User: The target is a DUF402 domain-containing protein from Chloroflexota: MHGREVWRYRGRVLERQPQRVLLEAFFDRAEMPFFGLVLRPGDRFLEAYFGDRWYNIFEIHDRDTDALKAWYANITRPAEIGTETIAYVDLALDLLIYPDGQQKVLDEEEFAALPLSQEERLQALAALGELQTHTASPQGLALLSGLRSLFRP

The starting design is a 63-residue minibinder: MIKPIIDLPESEGETEEERAERRRRDALEAAEAAKQDPYDENSQGIPFYRKYLKERGLPDPRQ

The predicted pose of the binder on its target:
């Protein structure tokens, strides 16, 4: 019943456009190893959501030093951005991007098992490919920093 | 899956010092929440915890 689970949390809006929201939130689970990283309670997350793209993307900073730990993108249906809420449907695929540019795709098997239409599947895979291509170079990674470049026309 | 996010006051107009203090306070609140209810569905970190459990083959108490 993964598609019926609902969870809610608060984020502070840093920037808002009709189809894009940048918010700040803080990691609120116990310290855990996470695919070669260590996520710690209090780590600062920048989170970009899009009403017209098939992903969101987070930028994770250490709670003590504010150093970049990773970018983490979720492949989703485009978000429904309201005045008080953002909602989206997660499609299981995730892309973890390390500070040195190495990448790891997560949960490909779960994604393959989802009952998606051909159009939805193509959109999700195109989004993953776009992210991978954009972040495959140092120039692409540098443009991601702070996520604010995603909010310029 | 639905992920409602409640808007909080924007940080525009903050000085650097005010922003640093707010971030420290928000980080402390998140760390305190992490101690009190590891399975609270109203949690930013839950999706990461679930992937951690799956990667290790551990049961997810919410399934």
């Amino acid at each position: 019943m993964h598609g019926r689970e609902v969870w809610r949390y608060r984020g502070r809006v840093l920037e808002r456009q009709p189809q894009r929201v940048l918010l700040e939130a803080f990691f609120d689970r116990a310290e855990m190893p996470f695919f070669g990283l260590v996520l710690r309670p209090g780590d600062r997350f920048l989170e970009a959501y899009f009403g017209d793209r098939w992903y969101n993307i987070f930028e994770i900073h250490d709670r003590d030093t504010d150093a970049l730990k990773a970018w983490y993108a979720n492949i989703t249906r485009p978000a429904e951005i309201g005045t008080e809420t953002i909602a989206y449907v997660d499609l299981a695929l995730d892309l973890l991007i390390y500070p040195d540019g190495q990448q790891k795709v997560l949960d490909e098997e779960e994604f393959a098992a989802l009952p998606l239409s051909q159009e939805e599947r193509l959109q999700a895979l195109a989004a993953l490919g776009e992210l991978q291509t954009h972040t495959a170079s140092p120039q692409g990674l540098a443009l991601l920093s702070g996520l604010r470049s995603l909010f310029r026309p | 899956m639905i992920k409602p996010i409640i808007d909080l006051p924007e940080s525009e107009g903050e000085t650097e010092e005010e922003r640093a203090e707010r971030r420290r306070r928000d980080a402390l609140e998140a760390a305190e929440a992490a101690k009190q209810d590891p399975y609270d569905e109203n949690s930013q970190g839950i999706p990461f915890y679930r992937k951690y459990l799956k990667e290790r083959g551990l049961p997810d108490p919410r399934q």

How does it sit?

Advisor: The binder's opening strand lies along target V6 to R12. Its first helix covers target F26, and a loop passes target D28 and R29. From its second helix, F48 reaches into a hydrophobic pocket while K51 and K54 meet acidic target residues. Every structure and outcome here comes from computation, with nothing measured in a lab.

User: Trial 1 is L8->E/R22->M. Binder L8 rests on target R10 to R12, and R22 forms a salt bridge with target E24.

Advisor: It ranks far worse, with no reliable pose. Losing either a nonpolar contact or a charge pair could be responsible.

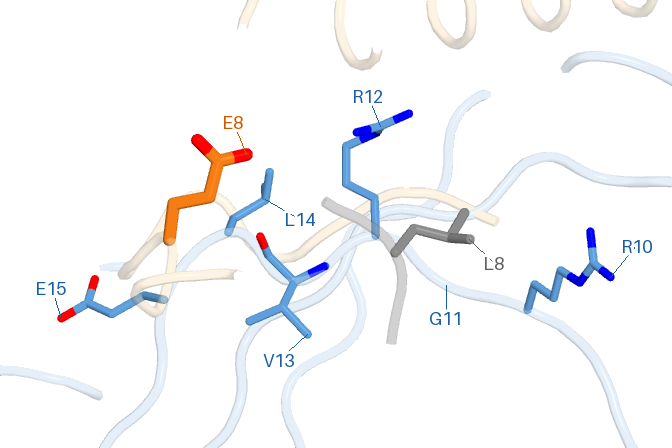
L8->E near target R10 to E15, with the old side chain gray, the new orange and the target blue. Only one of the repeated predictions is pictured each time, with dashes for its possible hydrogen bonds; the discussion ignores those that don't recur across predictions.

User: Trial 2 is K3->W/Y52->I. K3 touches target W7 and Y88; Y52 covers target M32 and P33.

Advisor: The pair is predicted to bind more weakly. W3 pairs its backbone with target I86, and I52 trades target P33 for F34. Binder I2 also leaves target V6, suggesting that the strand shifts.

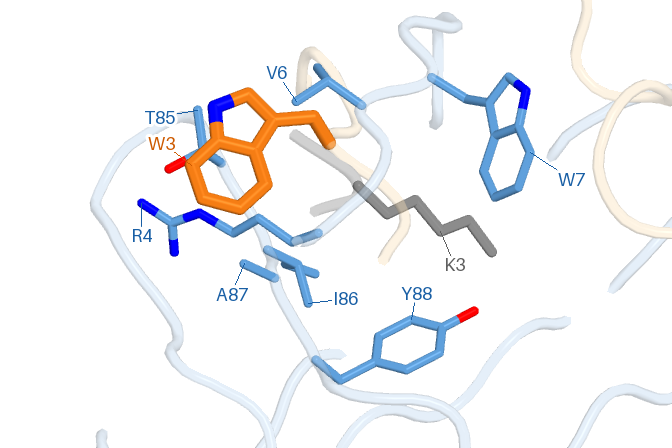
K3->W near target W7, I86 and Y88.

User: Trial 3 is D26->E/E41->P. D26 pairs with target R12 and touches F26, while E41 grazes target V6 to R8.

Advisor: This ranks better and becomes the incumbent. Both positions keep their partners, so the contacts don't explain it. Glutamate may reach the arginine more comfortably, or proline may stiffen the loop.

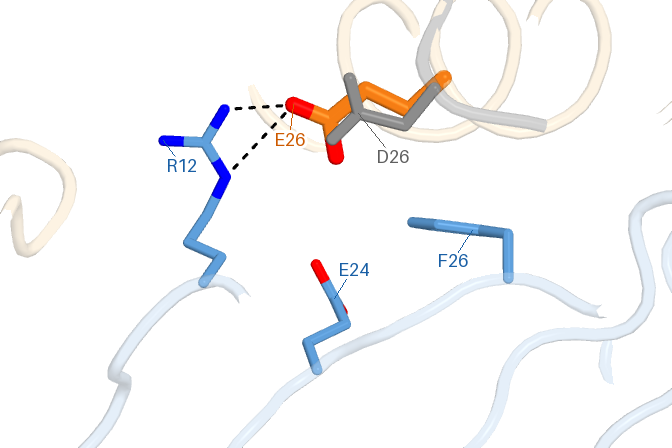
D26->E beside target R12, E24 and F26.

User: Trial 4 is K3->I/S43->T. K3 now only brushes target W7 and Y88; S43 hydrogen-bonds to target D28 and R29.

Advisor: These are predicted to destabilize the complex. I3 meets target A87 and Y88. T43 touches the same partners without the hydrogen bonds, perhaps because its extra methyl crowds the loop.

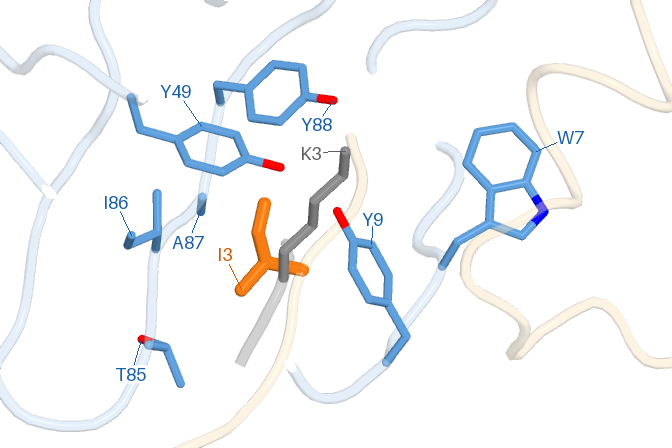
K3->I near target W7, A87 and Y88.

User: Trial 5 is I6->K/I46->L. I6 leans on target R10, and I46 on target W7.

Advisor: The design ranks far worse, and its placement is uncertain. Lysine near an arginine may be repelled, though leucine's different branching could also matter.

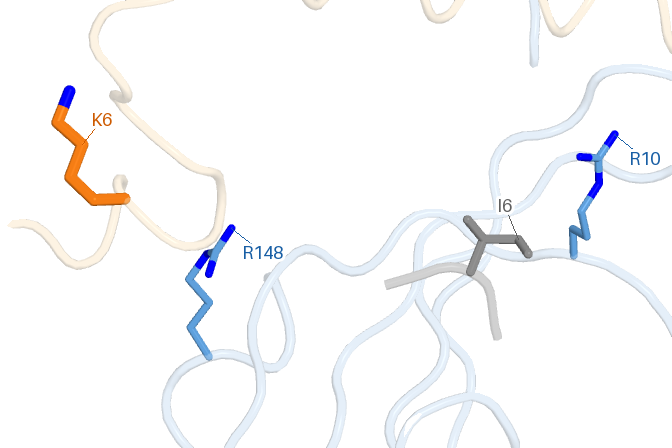
I6->K with target R10 and R148.

User: Trial 6 is A30->R/K51->E. A30 sits against target F26 and D28; K51 forms salt bridges with target D94 and D107.

Advisor: Predicted binding is far weaker, and no dependable pose emerges. Glutamate would face two like charges, and arginine may be too large for alanine's space.

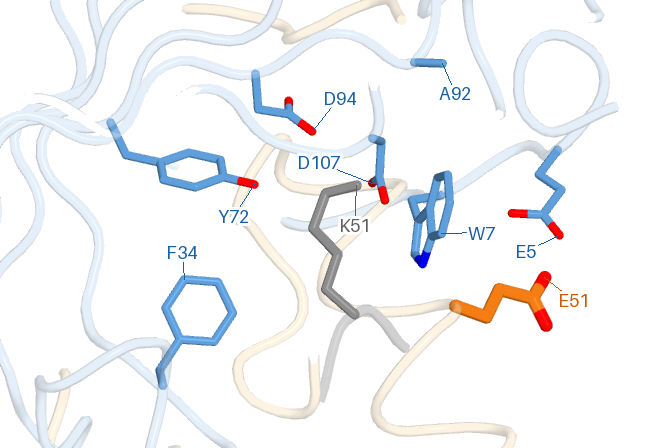
K51->E near target Y72, D94 and D107.

User: Trial 7 is K3->F/G45->W. K3 skims target W7 and Y88, and G45's backbone hydrogen-bonds to target D28.

Advisor: It ranks worse. F3 finds no lasting partner. W45 touches target A25 to F27, R29 and F45, but binder S43 loses its hydrogen bonds, so the large ring may displace the loop.

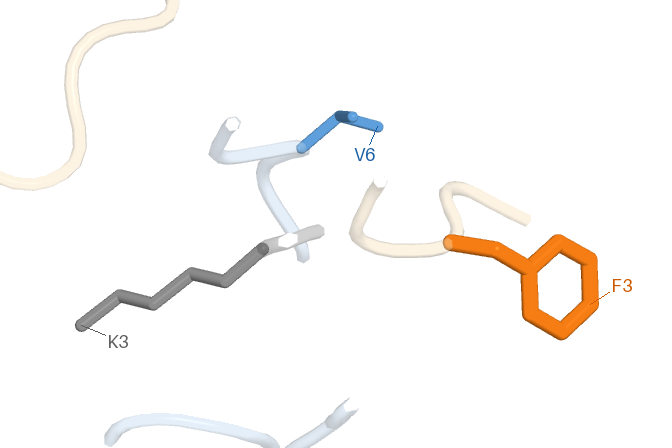
K3->F with target V6.

User: Trial 8 is E10->K/A27->W. E10 lightly touches target R12 and V13; A27 lies against target F26 and G42.

Advisor: The incumbent stays, as this ranks far worse and has no trustworthy pose. Tryptophan may push the helix away, and lysine brings positive charge toward an arginine.

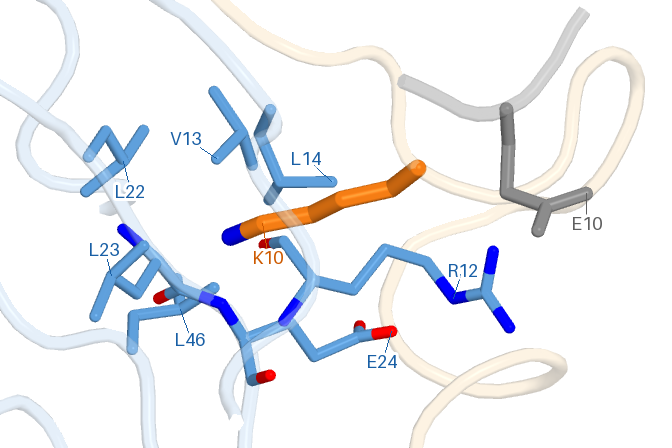
E10->K near target R12, V13 and L14.

User: Trial 9 is P9->M/S43->V. P9 grazes target V13, and S43 hydrogen-bonds to target D28 and R29.

Advisor: The ranking is essentially unchanged, so neither is kept. M9 makes backbone hydrogen bonds with target G11 and V13, while V43 scarcely reaches serine's partners. A gain and a loss may cancel.

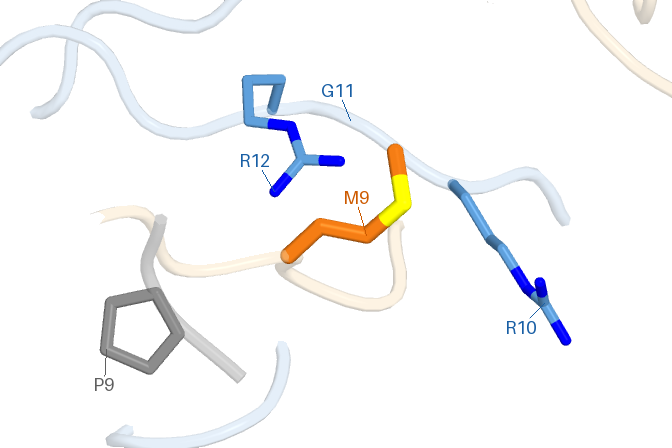
P9->M beside target R10, G11 and R12.

User: Trial 10 is F48->L/R50->K. F48 nestles among target F27, F34, L39, F45, F58 and Y72. R50 pairs with target E5 and rests on W7.

Advisor: These are predicted to destabilize the complex greatly. Neither new residue holds a consistent contact. Leucine probably underfills the aromatic pocket, though lysine also lacks arginine's flat, stacking tip.

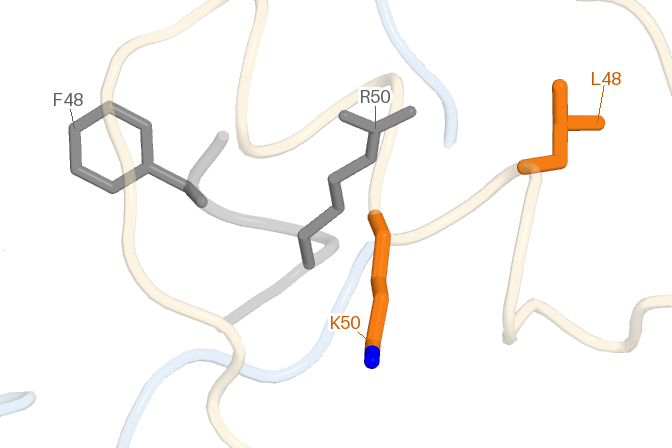
F48->L/R50->K, with no target residue close enough to draw.

User: Trial 11 is E26->R/N42->D. E26 forms a salt bridge with target R12, and N42 touches target R8.

Advisor: It ranks far worse. R26 still touches target F26 but now faces R12 with a like charge, a plausible cause. D42 makes only glancing contact with target R8 and D28.

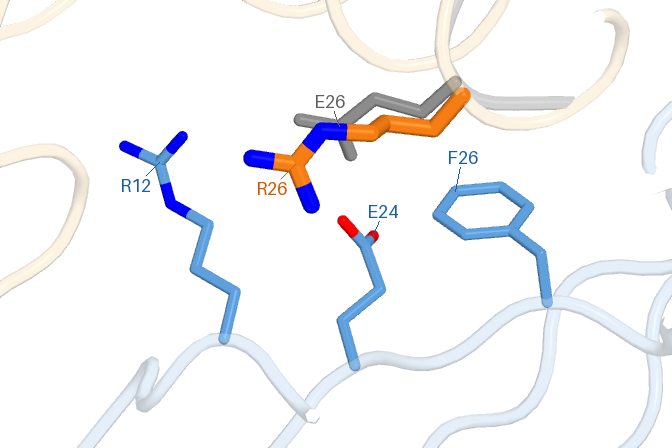
E26->R beside target R12, E24 and F26.

User: Trial 12 is P41->V/E55->M. P41 brushes target V6 to R8, and E55 rests on target F35.

Advisor: Much weaker binding is predicted, without a credible pose. The modest original contacts don't explain that; proline may help shape the loop.

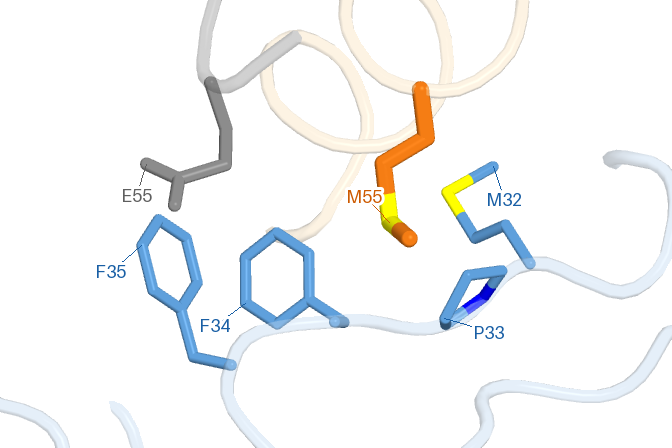
E55->M near target M32 to F35.

User: Trial 13 is I6->Y/P47->F. I6 touches target R10, and P47 target W7.

Advisor: This pair ranks worse. Y6 moves to target R8 and F47 to target Y72, while binder R50 loses its salt bridge with target E5. The larger rings may disturb the fit around target W7.

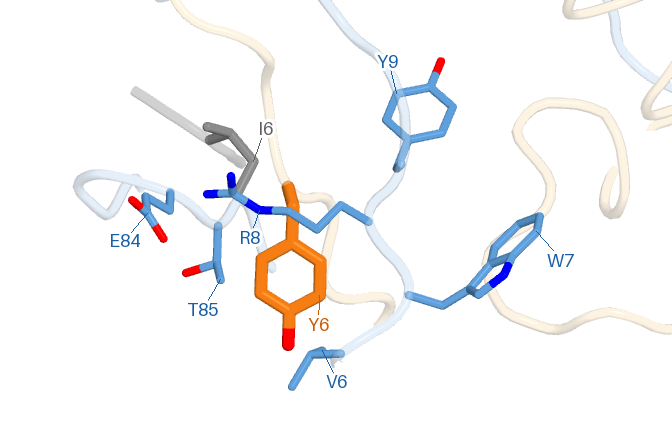
I6->Y near target V6 to Y9.

User: Trial 14 is R23->L/A33->E. R23 pairs with target E24 but lies near R44; A33's backbone hydrogen-bonds to target R29.

Advisor: It ranks level with the incumbent, which stays. L23 touches target G11, R12 and F26, and E33 has no stable partner. New salt bridges, from binder E16 to target R12 and binder E26 to target R10, may offset those lost with target E24.

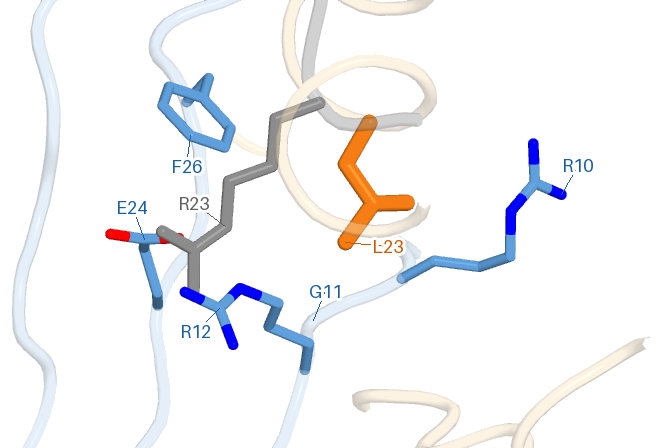
R23->L near target R12, E24 and F26.

User: Trial 15 is A30->R/P38->Q. A30 touches target F26 and D28, and P38's backbone hydrogen-bonds to target R29.

Advisor: The variant ranks far worse. Q38 keeps that bond and R30 pairs with target D28, but binder E26 loses target R12 and A27 loses target G42. Arginine may pry the helix loose, which would fit trial 6, though neither trial isolates it.

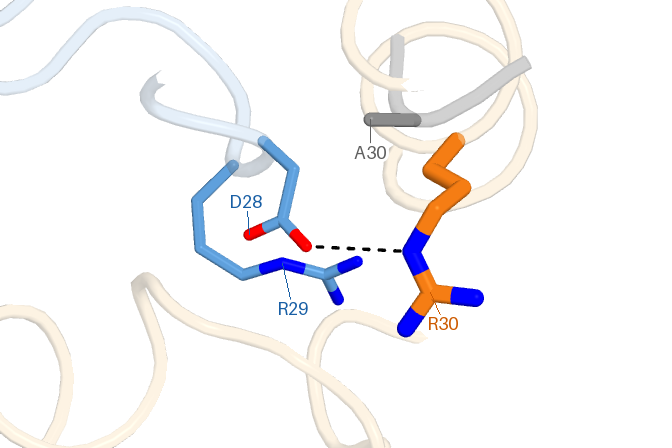
A30->R beside target D28 and R29.

User: Trial 16 is P9->V alone. P9 has just its faint contact with target V13.

Advisor: It is predicted to bind more tightly and becomes the incumbent. V9 touches target R10 and R12 and makes backbone hydrogen bonds with G11 and V13. Valine suits strands and has the backbone NH that proline lacks, which probably extends the pairing. Methionine makes the same bonds in trial 9, where S43->V may mask a benefit.

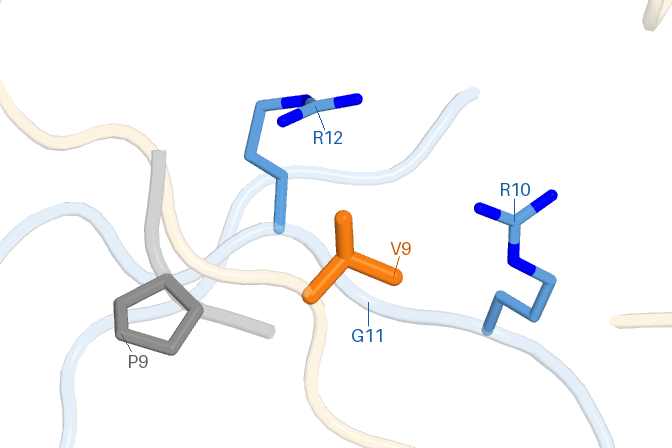
P9->V beside target R10, G11 and R12.

User: Trial 17 is I2->V/P4->T. I2 touches target W7 and pairs its backbone with D90; P4 lies on target Y88 and pairs with its backbone.

Advisor: These are predicted to stabilize the complex and are kept. Those contacts persist, V2 adds target E5, and T4 adds target Y9. Binder K3 gains a backbone bond with target W7. Removing proline may again regularize the strand, though valine could share the credit.

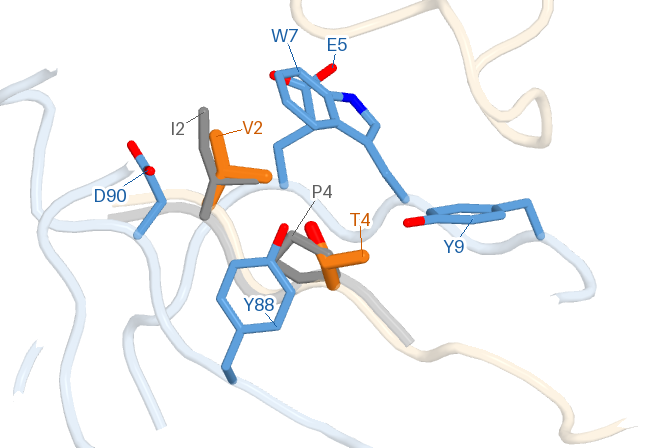
I2->V/P4->T near target E5, W7, Y9, Y88 and D90.

User: Which design is best overall, and what does this target want?

Advisor: The best carries I2->V/P4->T/P9->V/D26->E/E41->P and ranks far better than the start, with a confidently modelled interface: MVKTIIDLVESEGETEEERAERRRREALEAAEAAKQDPYDPNSQGIPFYRKYLKERGLPDPRQ

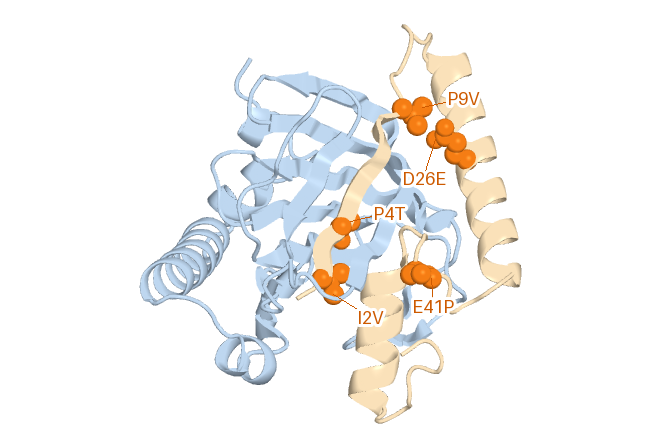
The final complex, with the target pale blue, the binder pale orange and the changed side chains as orange spheres.

The predictions favor a binder strand that pairs with target E5 to V13 on one side and target E84 to D90 on the other. Beta-branched residues suit binder positions 2, 4 and 9, with nonpolar side chains at 6 and 8.

In the first helix, they favor an acid at 26 facing target R12, and small residues at 27 and 30 against target F26. Around the loop, they favor P41, S43 and G45, near target R8, D28 and R29. In the second helix, they favor an aromatic at 48 for the pocket, R50 for target E5 and W7, and lysines at 51 and 54 for target D94, D107 and E110.

They disfavor proline within the strand, bulk at 27, 30 or 45, hydrophobic replacements for K3, and charge reversal at 26 or 51. Only P9->V is tested alone, so the other preferences are inferred from paired substitutions and contacts.